Designing an antibody Fv against a DUF982 domain-containing protein

The target is a DUF982 domain-containing protein from the Rhizobium/Agrobacterium group.

Target sequence: MKKRVMSDPNWPEPVIITVGRRSPEIIRTPAEALIYLTNKWPGARNERYRTATEFCSAALRRQVDAASARETFLSAALEAGMLQ

Starting Fv, with heavy (HC) and light (LC) chains each numbered sequentially: VH: QVQLVESGGGVVRPGRSLRLSCAASGFTFSDSSMNWVRQAPGKGLEWVAYISFDSRLKYYRDSVKGRFTISRDDSKNTLYLQMNSLRTEDTAVYYCARDHWTSNRRTGDRYYMDVWGLGTTVTVSS VL: DIVMTQSPLSLSVTPGEPASISCRSSQSLLFINGNNYLDWYLQKPGHSPQLLIYLASNRFSGVPDRFSGSGSGTEYTLKISRVEAEDVGVYYCMQSVLPPDTFGQGTKLEIK

A model of the two together, with the target as the first chain:
Amino acid sequence: MKKRVMSDPNWPEPVIITVGRRSPEIIRTPAEALIYLTNKWPGARNERYRTATEFCSAALRRQVDAASARETFLSAALEAGMLQ
Amino acid sequence: QVQLVESGGGVVRPGRSLRLSCAASGFTFSDSSMNWVRQAPGKGLEWVAYISFDSRLKYYRDSVKGRFTISRDDSKNTLYLQMNSLRTEDTAVYYCARDHWTSNRRTGDRYYMDVWGLGTTVTVSS
Amino acid sequence: DIVMTQSPLSLSVTPGEPASISCRSSQSLLFINGNNYLDWYLQKPGHSPQLLIYLASNRFSGVPDRFSGSGSGTEYTLKISRVEAEDVGVYYCMQSVLPPDTFGQGTKLEIK
Repeated sequence: MKKRVMSDPNWPEPVIITVGRRSPEIIRTPAEALIYLTNKWPGARNERYRTATEFCSAALRRQVDAASARETFLSAALEAGMLQ
Repeated sequence: QVQLVESGGGVVRPGRSLRLSCAASGFTFSDSSMNWVRQAPGKGLEWVAYISFDSRLKYYRDSVKGRFTISRDDSKNTLYLQMNSLRTEDTAVYYCARDHWTSNRRTGDRYYMDVWGLGTTVTVSS
Repeated sequence: DIVMTQSPLSLSVTPGEPASISCRSSQSLLFINGNNYLDWYLQKPGHSPQLLIYLASNRFSGVPDRFSGSGSGTEYTLKISRVEAEDVGVYYCMQSVLPPDTFGQGTKLEIK
């Protein structure tokens, strides 16, 4: 009997998003990142954005590790100028 | 016009290999994730494998894992399915299908198989 | 794997009458982004499958408005408000929320 097909482990280090003059947002997990990418992403939805959504989704499904998802989210955020 | 054309099917004995090709045209192939879906004679549809647009994610149904390999060559606009250690239960028409992706703030991420090839037939029999 | 169960498996309909096909999943198809990853396909006799409905309720381009999809979570329905002769074929639901992607068994629609 399957118990769970999804998991949302904390990243060892959060990603801190800064956009303009808004308060920084702290993203700690693949699920939080996916919600941010879906609902709050101010940048272009380009190849790095797509990879970040795919890896964060895959991490929730235990198909990739959470660290790999973090790296793809970080790459998209860096490209979009959202890191301090 | 968007088009997918499969080839490489044939009749083989169990234990042999085949490589299927899917030639894509009419769209930017490197932007699309791709699927293989099969249908045994008189039976329903069965998903086989997936490859992401950048080839970084690959998924397989359990019954083909370790025997089949999905791949792509974006310079040739071609999707592949390498099928090793074929079994009689692999007998089917094999379709390739484009996994269309769109995203915007209103709808979020949407993906679905919007374009299908005509299929290529694989028969594995003694 | 997520098991998809269609009901009925066969349907015989008088032209002009409605038809309804249900699809049940062994797990929720609702993803964290608010989308239900349930699609409907039609395979007409002798043809490749074609997309009808994506994300439970969105009609694909060119699909007549007599087709509608509804549902969420584990229960989904495809409705045809008035069946026409060209609607004959096998209807499949499919989930894409969790690999491996899985289809229902199919529902064969025939005209009486």

All structures and binding effects here are computed estimates, untested by experiment.

1. What is the verdict on HC F53L/D109I: tighter, looser, or the same binding? Prediction: Much looser than the starting template. HC F53 lies against target E47, R50 and E54, while HC D109 hydrogen-bonds to target T53. The variant has no reliable pose, but leucine may cover those long side chains less well than a ring, and isoleucine cannot make the hydrogen bond.

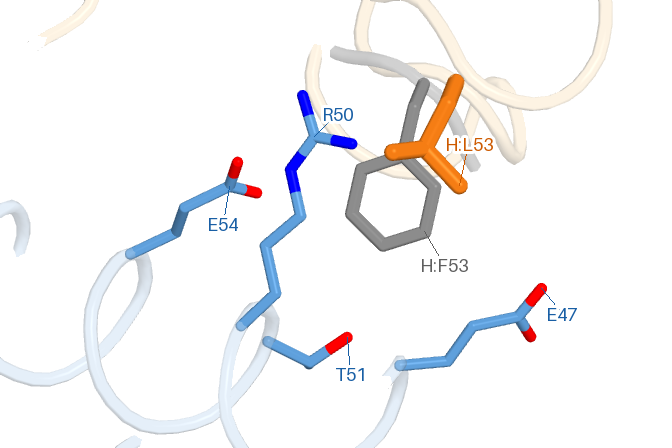
HC F53L overlaid on the template pose, with the old side chain gray, the new one orange, and target E47, R50, T51 and E54 blue. Only one of the repeated predictions is pictured each time, with dashes for its possible hydrogen bonds; a bond that most other predictions lack is treated as absent in the text.

2. Is HC F53L/D54N/Y59Q with LC I32A neutral for binding? Prediction: No, it is strongly detrimental. In the template, HC D54 hydrogen-bonds to target T51, HC Y59 meets target Q63, and LC I32 covers target A31 and I35. The new contacts are uncertain, though removing two rings and trimming isoleucine probably costs packing surface.

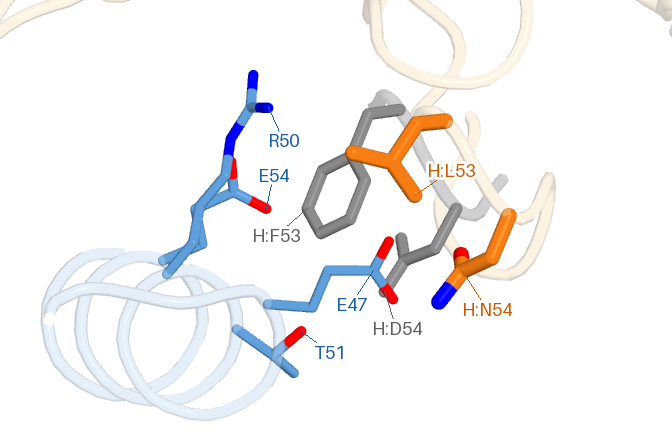
HC F53L/D54N overlaid near target E47, R50, T51 and E54.

3. Does HC D31Q/D109N with LC I32M/D101N make a better binder than the template? Prediction: Yes, and it becomes the template. HC Q31 keeps the backbone hydrogen bond to target R50 while removing a negative charge near target E47, which may ease repulsion. HC N109 loses the bond to target T53, LC position 32 moves from target A31 and I35 to L34, and LC position 101 has no lasting contact before or after. No single mutation can take the credit.

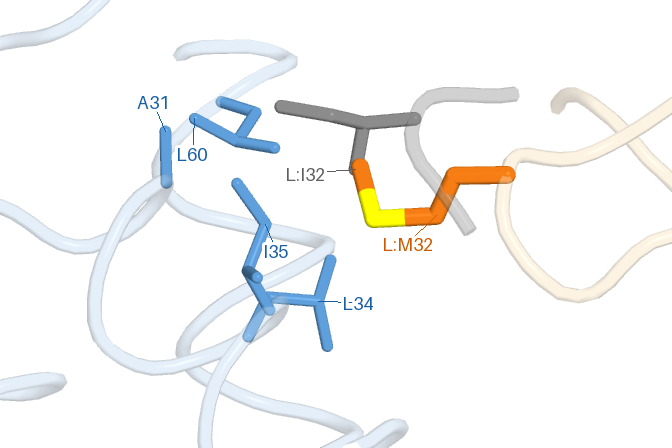
LC I32M beside target A31, L34, I35 and L60.

4. Would the HC R105E/N109K variant lose grip on the target? Prediction: Yes, its grip would loosen greatly. Both template residues only brush the region around target R45, and the variant cannot be placed reliably. Lysine might repel that arginine, but such light contacts hardly explain so large a loss.

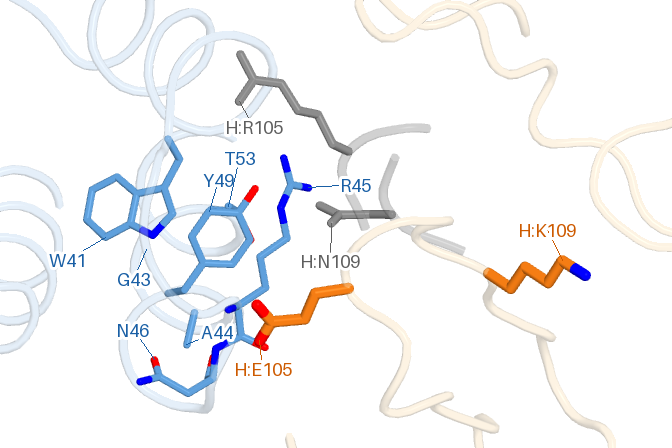
HC R105E/N109K overlaid near target W41, R45, Y49 and T53.

5. Does HC N109D with LC L98Q give tighter, looser, or unchanged binding? Prediction: Tighter, and both mutations carry forward. HC position 109 still only grazes target R45, Y49 and T53, though aspartate may complement the arginine's charge. LC Q98 touches target R61 more lightly than leucine does. The gain may arise elsewhere: HC Y50 now hydrogen-bonds to target E54, and LC M32 reaches target I35 and T38.

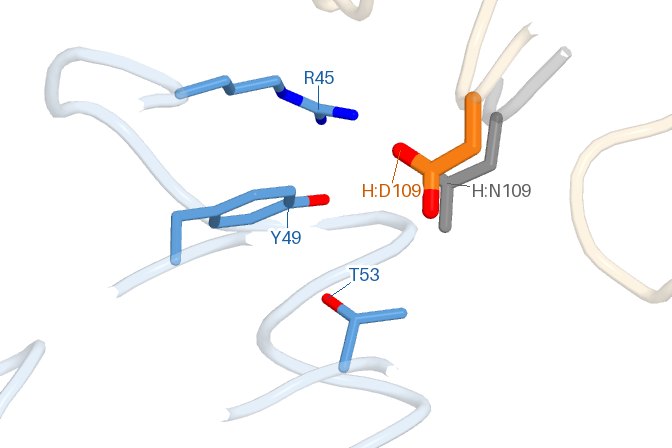
HC N109D beside target R45, Y49 and T53.

6. Is HC F53P/R110I with LC M32I/P99D a neutral change? Prediction: No, it is very detrimental. In the template, HC F53 rests on target E47 and R50, LC M32 on target L34, I35 and T38, and LC P99 on target R61, while HC R110 has no steady partner. No dependable pose emerges. Adding one proline and removing another could reshape both loops.

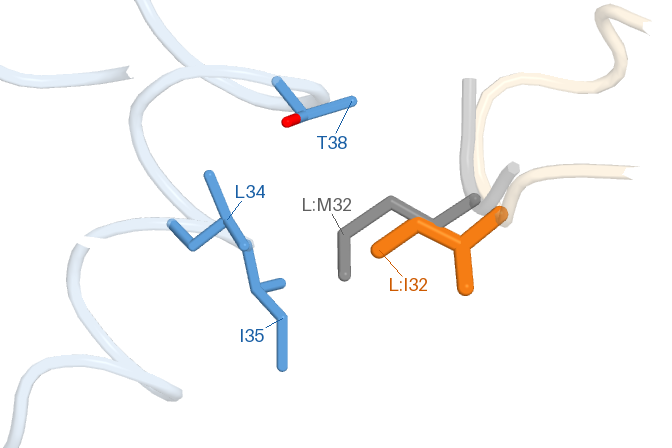
LC M32I overlaid near target L34, I35 and T38.

7. Is the version with HC F53L/R56L/R105N and LC P99A a better binder? Prediction: No, it is far poorer. HC R56 lies against target F55 and forms a salt bridge with target E71, which leucine cannot do. Packing at HC F53 and LC P99 may also suffer, whereas HC R105 has only glancing contacts to lose. The variant's placement is uncertain.

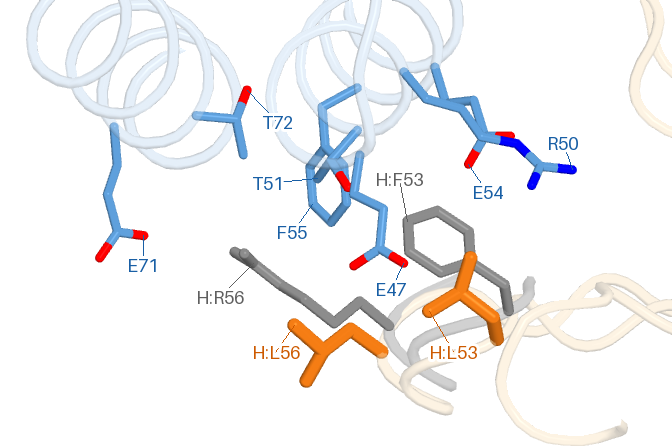
HC F53L/R56L overlaid near target E47, R50, F55 and E71.

8. Would HC Q31L/S52Y/L57F/Y59W loosen the binder's grip? Prediction: Yes, severely. HC S52 skims target E54, HC L57 fits against target E54 and F55, and HC Y59 hydrogen-bonds to target R61. Larger rings may crowd this surface, although there is no trustworthy pose to confirm it. The bond from HC Q31 to target R50 uses backbone and could in principle survive.

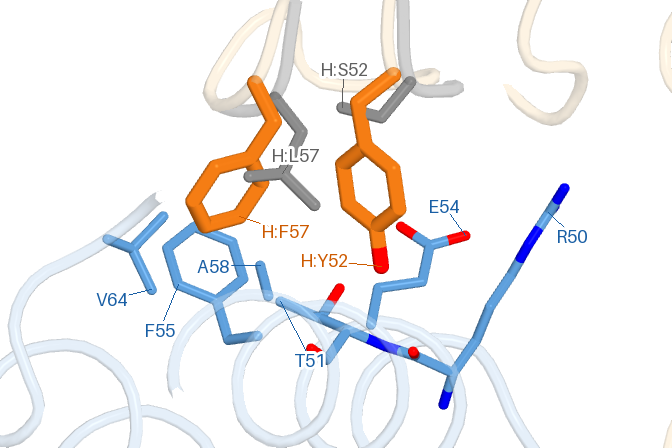
HC S52Y/L57F overlaid near target E54, F55, A58 and V64.

9. What is the verdict on HC Y50K/R56Q/Y59L with LC P99D: tighter, looser, or the same? Prediction: Looser. HC K50 loses the hydrogen bond to target E54, HC Q56 the salt bridge to target E71, and HC L59 the hydrogen bond to target R61. LC D99 only skims R61, where proline sits snugly. Packing against target F55 and Q63 survives, which may limit the damage.

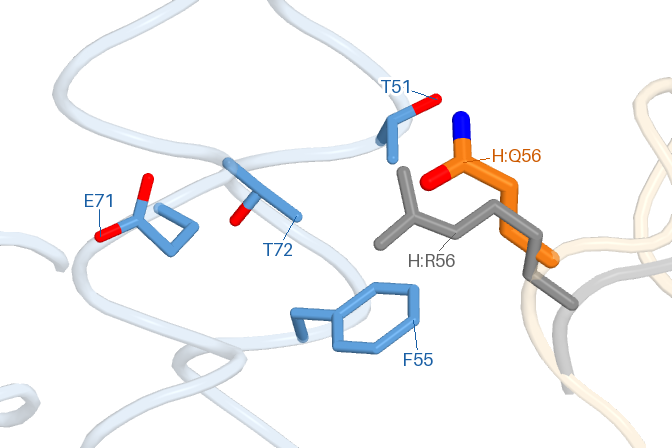
HC R56Q beside target T51, F55, E71 and T72.

10. Is HC F53R/R56W neutral as far as binding goes? Prediction: No, it is highly detrimental. Arginine replaces the ring lying on target E47 and R50, and might be repelled by the latter. Tryptophan cannot keep the salt bridge to target E71. Without a credible pose, these explanations remain inferences.

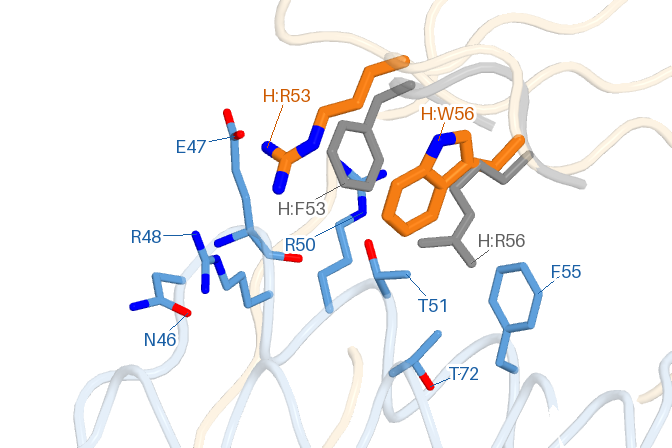
HC F53R/R56W overlaid near target E47, R50, F55 and T72.

11. Does HC Y50N/R56Y bind better than the template? Prediction: No, it is a much poorer binder. The new arrangement is unresolved, but asparagine may be too short to reach target E54. Tyrosine could lie against target F55 as HC R56 does, yet it lacks the charge to pair with target E71.

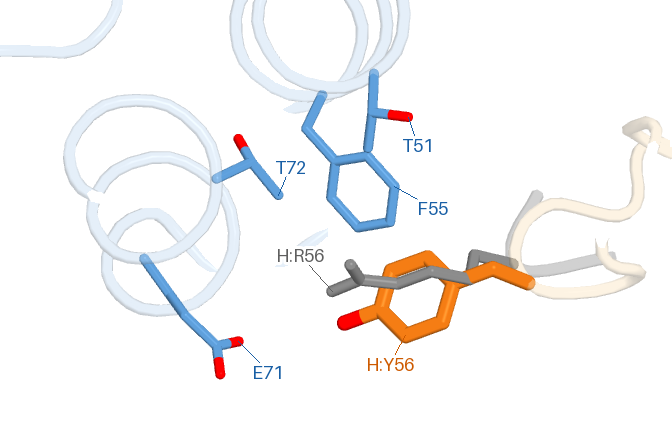
HC R56Y overlaid near target T51, F55, E71 and T72.

12. If HC S33G/F53I/L57F/Y59H were made, would it lose grip? Prediction: Yes, by a wide margin. Glycine removes the HC S33 hydroxyl that bonds to target R50, and isoleucine removes the ring against that same arginine. The other mutations alter residues facing target E54, F55, R61 and Q63. The model settles on no clear pose, perhaps because neighboring contacts weaken together.

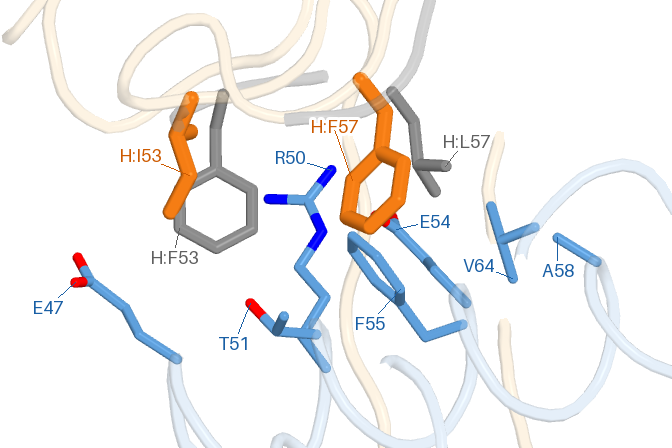
HC F53I/L57F overlaid near target E47, R50, E54 and F55.

13. Is binding tighter, looser, or the same with HC Y50T/D54N/W101M/D109P? Prediction: Much looser. HC T50 loses target E54, and HC M101 loses tryptophan's packing against target R50. HC position 109 now grazes target S57 and R61 instead of R45, Y49 and T53. HC S103 also releases target R45, suggesting a disturbed CDR-H3 loop, and LC M32 releases target T38. HC N54 keeps the bond to target T51.

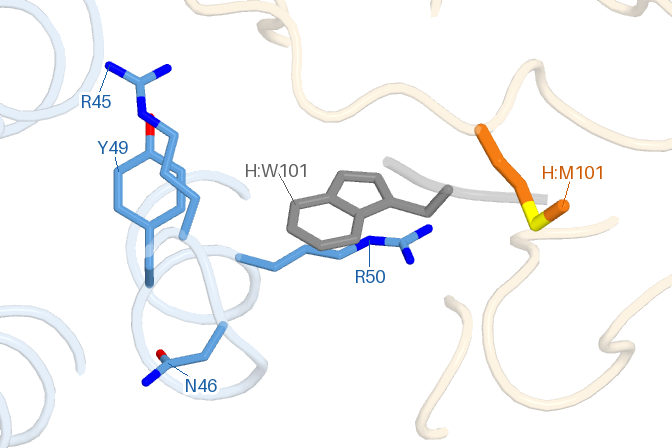
HC W101M beside target R45, N46, Y49 and R50.

14. Is HC Q31D with LC M32I/N33D/V97E neutral for binding? Prediction: No, it is beneficial, and this becomes the template. LC E97 gains a backbone hydrogen bond to target R61, and its negative charge may suit that arginine. HC D31 keeps the backbone bond to target R50. LC I32 holds target L34 and I35 but gives up T38, which LC position 33 still only brushes. Elsewhere, HC L57 gains target A58 and HC D109 engages target Y49, while bonds from HC Y50 to target E54 and HC N104 to target R45 disappear. The individual contributions cannot be separated.

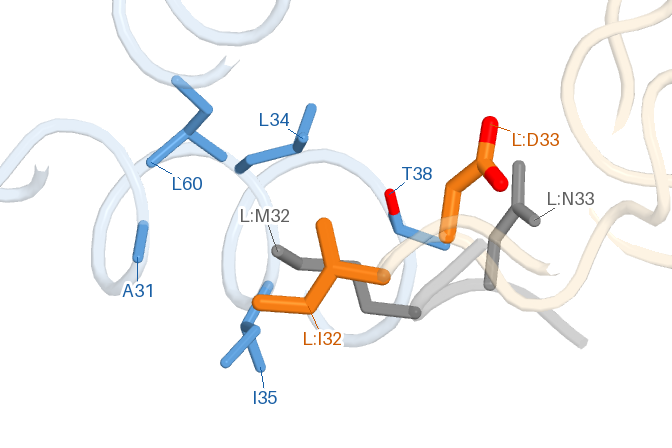
LC M32I/N33D near target L34, I35 and T38, with the earlier binder overlaid on the new pose.

15. Does HC Y59R/D109T/Y111A with LC E97D make a better binder? Prediction: No, a far poorer one. HC A111 loses tyrosine's hydrogen bond and packing with target E54, and HC T109 leaves target Y49 for S57. The pose shifts, drawing HC D54 near the like-charged target E54 and costing contacts at HC L57 and HC S103. A new salt bridge from LC D97 to target R61 and a bond from HC R59 to the target Q63 backbone apparently cannot compensate.

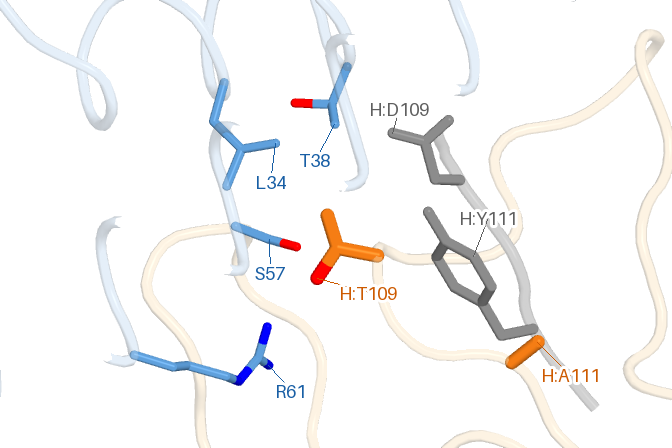
HC D109T/Y111A near target L34, T38, S57 and R61, with the earlier binder overlaid on the new pose.

16. Would HC F53P/R105E/D109K with LC Q98E lose grip on the target? Prediction: Yes, its grip would loosen sharply. In the template, HC R105 bonds to the target P42 backbone, HC D109 to target Y49, and LC Q98 to the target R61 backbone. The new contacts are unknown, but charge changes could disrupt these bonds, and proline removes the ring covering target E47 and R50.

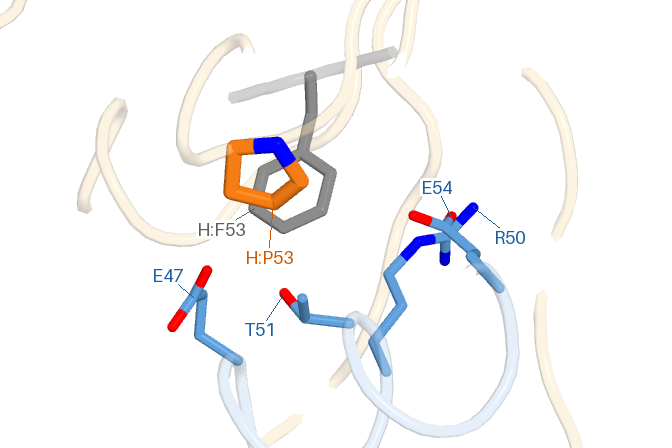
HC F53P beside target E47, R50, T51 and E54.

17. What is the verdict on HC Y59Q/R105S/Y111H with LC F31Y: tighter, looser, or the same? Prediction: Far looser. LC F31 nestles among target L34, S57, L60 and R61, where an added hydroxyl may fit poorly. The HC mutations shrink residues that reach target Q63, P42 and E54. With the pose in doubt, any of them could contribute.

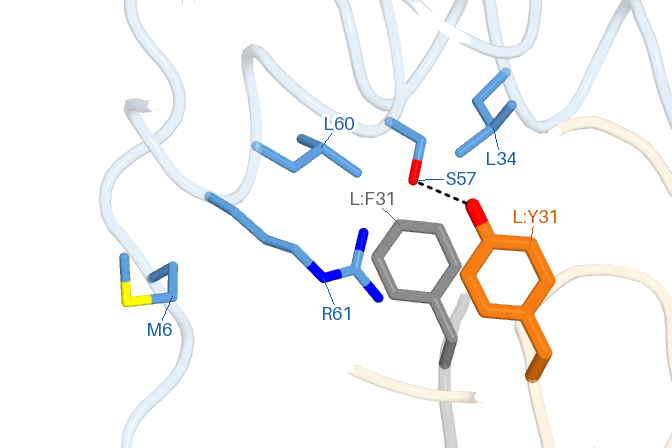
LC F31Y beside target M6, L34, S57, L60 and R61.

18. Is HC Y50F/S52R/D54N with LC F31N a neutral change? Prediction: No, it is strongly detrimental. Asparagine probably cannot replace the LC F31 ring against target L34 and L60. HC Y50 and HC S52 only skim target E54, though a bulky arginine could crowd it, and HC D54 bonds to target T51. No convincing pose is available to distinguish the causes.

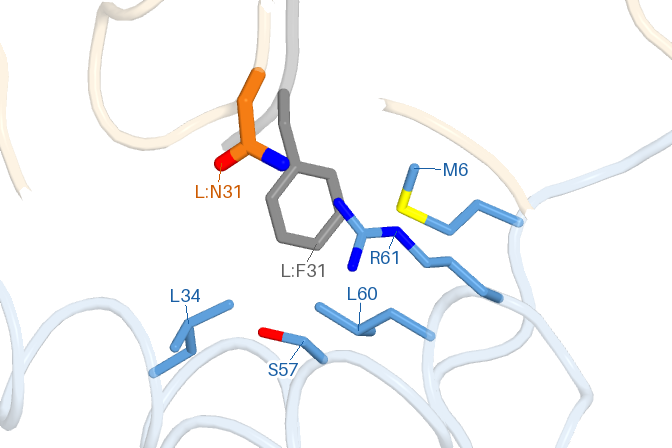
LC F31N overlaid near target M6, L34, S57, L60 and R61.

The best design comes from step 14 and is predicted to bind far better than the start, with a confidently modeled interface. It carries LC N33D/V97E/L98Q/D101N, since the mutations accepted at HC positions 31 and 109 and LC position 32 have all reverted.

Final sequence: VH: QVQLVESGGGVVRPGRSLRLSCAASGFTFSDSSMNWVRQAPGKGLEWVAYISFDSRLKYYRDSVKGRFTISRDDSKNTLYLQMNSLRTEDTAVYYCARDHWTSNRRTGDRYYMDVWGLGTTVTVSS VL: DIVMTQSPLSLSVTPGEPASISCRSSQSLLFIDGNNYLDWYLQKPGHSPQLLIYLASNRFSGVPDRFSGSGSGTEYTLKISRVEAEDVGVYYCMQSEQPPNTFGQGTKLEIK

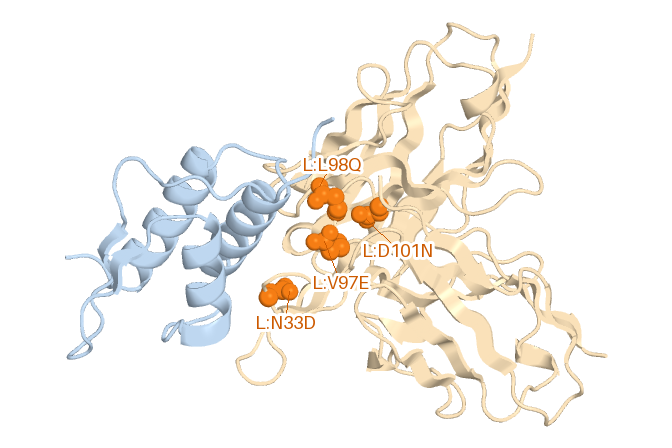
The final complex, with the target pale blue, the binder pale orange, and side chains that differ from the start as orange spheres.

What does this target want from a binder? The predictions favor aromatic and hydrophobic side chains along its helix from E47 to R61. HC F53 and HC W101 lie against target R50, HC Y111 meets target E54 with both packing and a hydrogen bond, and HC L57 covers target E54, F55 and A58. LC F31 and LC I32 cover the hydrophobic patch around target L34, while HC R56 and HC Y59 rest on target F55 and Q63.

Around this core, the models favor small polar partners: HC S33, HC D54, HC S103 and HC D109 for target R50, T51, R45 and Y49, respectively. Near target R61 they favor acidic LC E97 and polar LC Q98 beside LC P99, although neither mutation is tested alone.

The predictions argue against combinations that replace HC F53, HC W101, HC Y111 or LC F31, enlarge HC S52 or HC L57, or put lysine at HC position 109. Every variant replacing HC R56, HC Y59 or HC R105 also has poorer predicted binding. Because each step changes several residues, these preferences are inferred, but together they favor preserving the aromatic core and tuning the polar LC residues at its edge.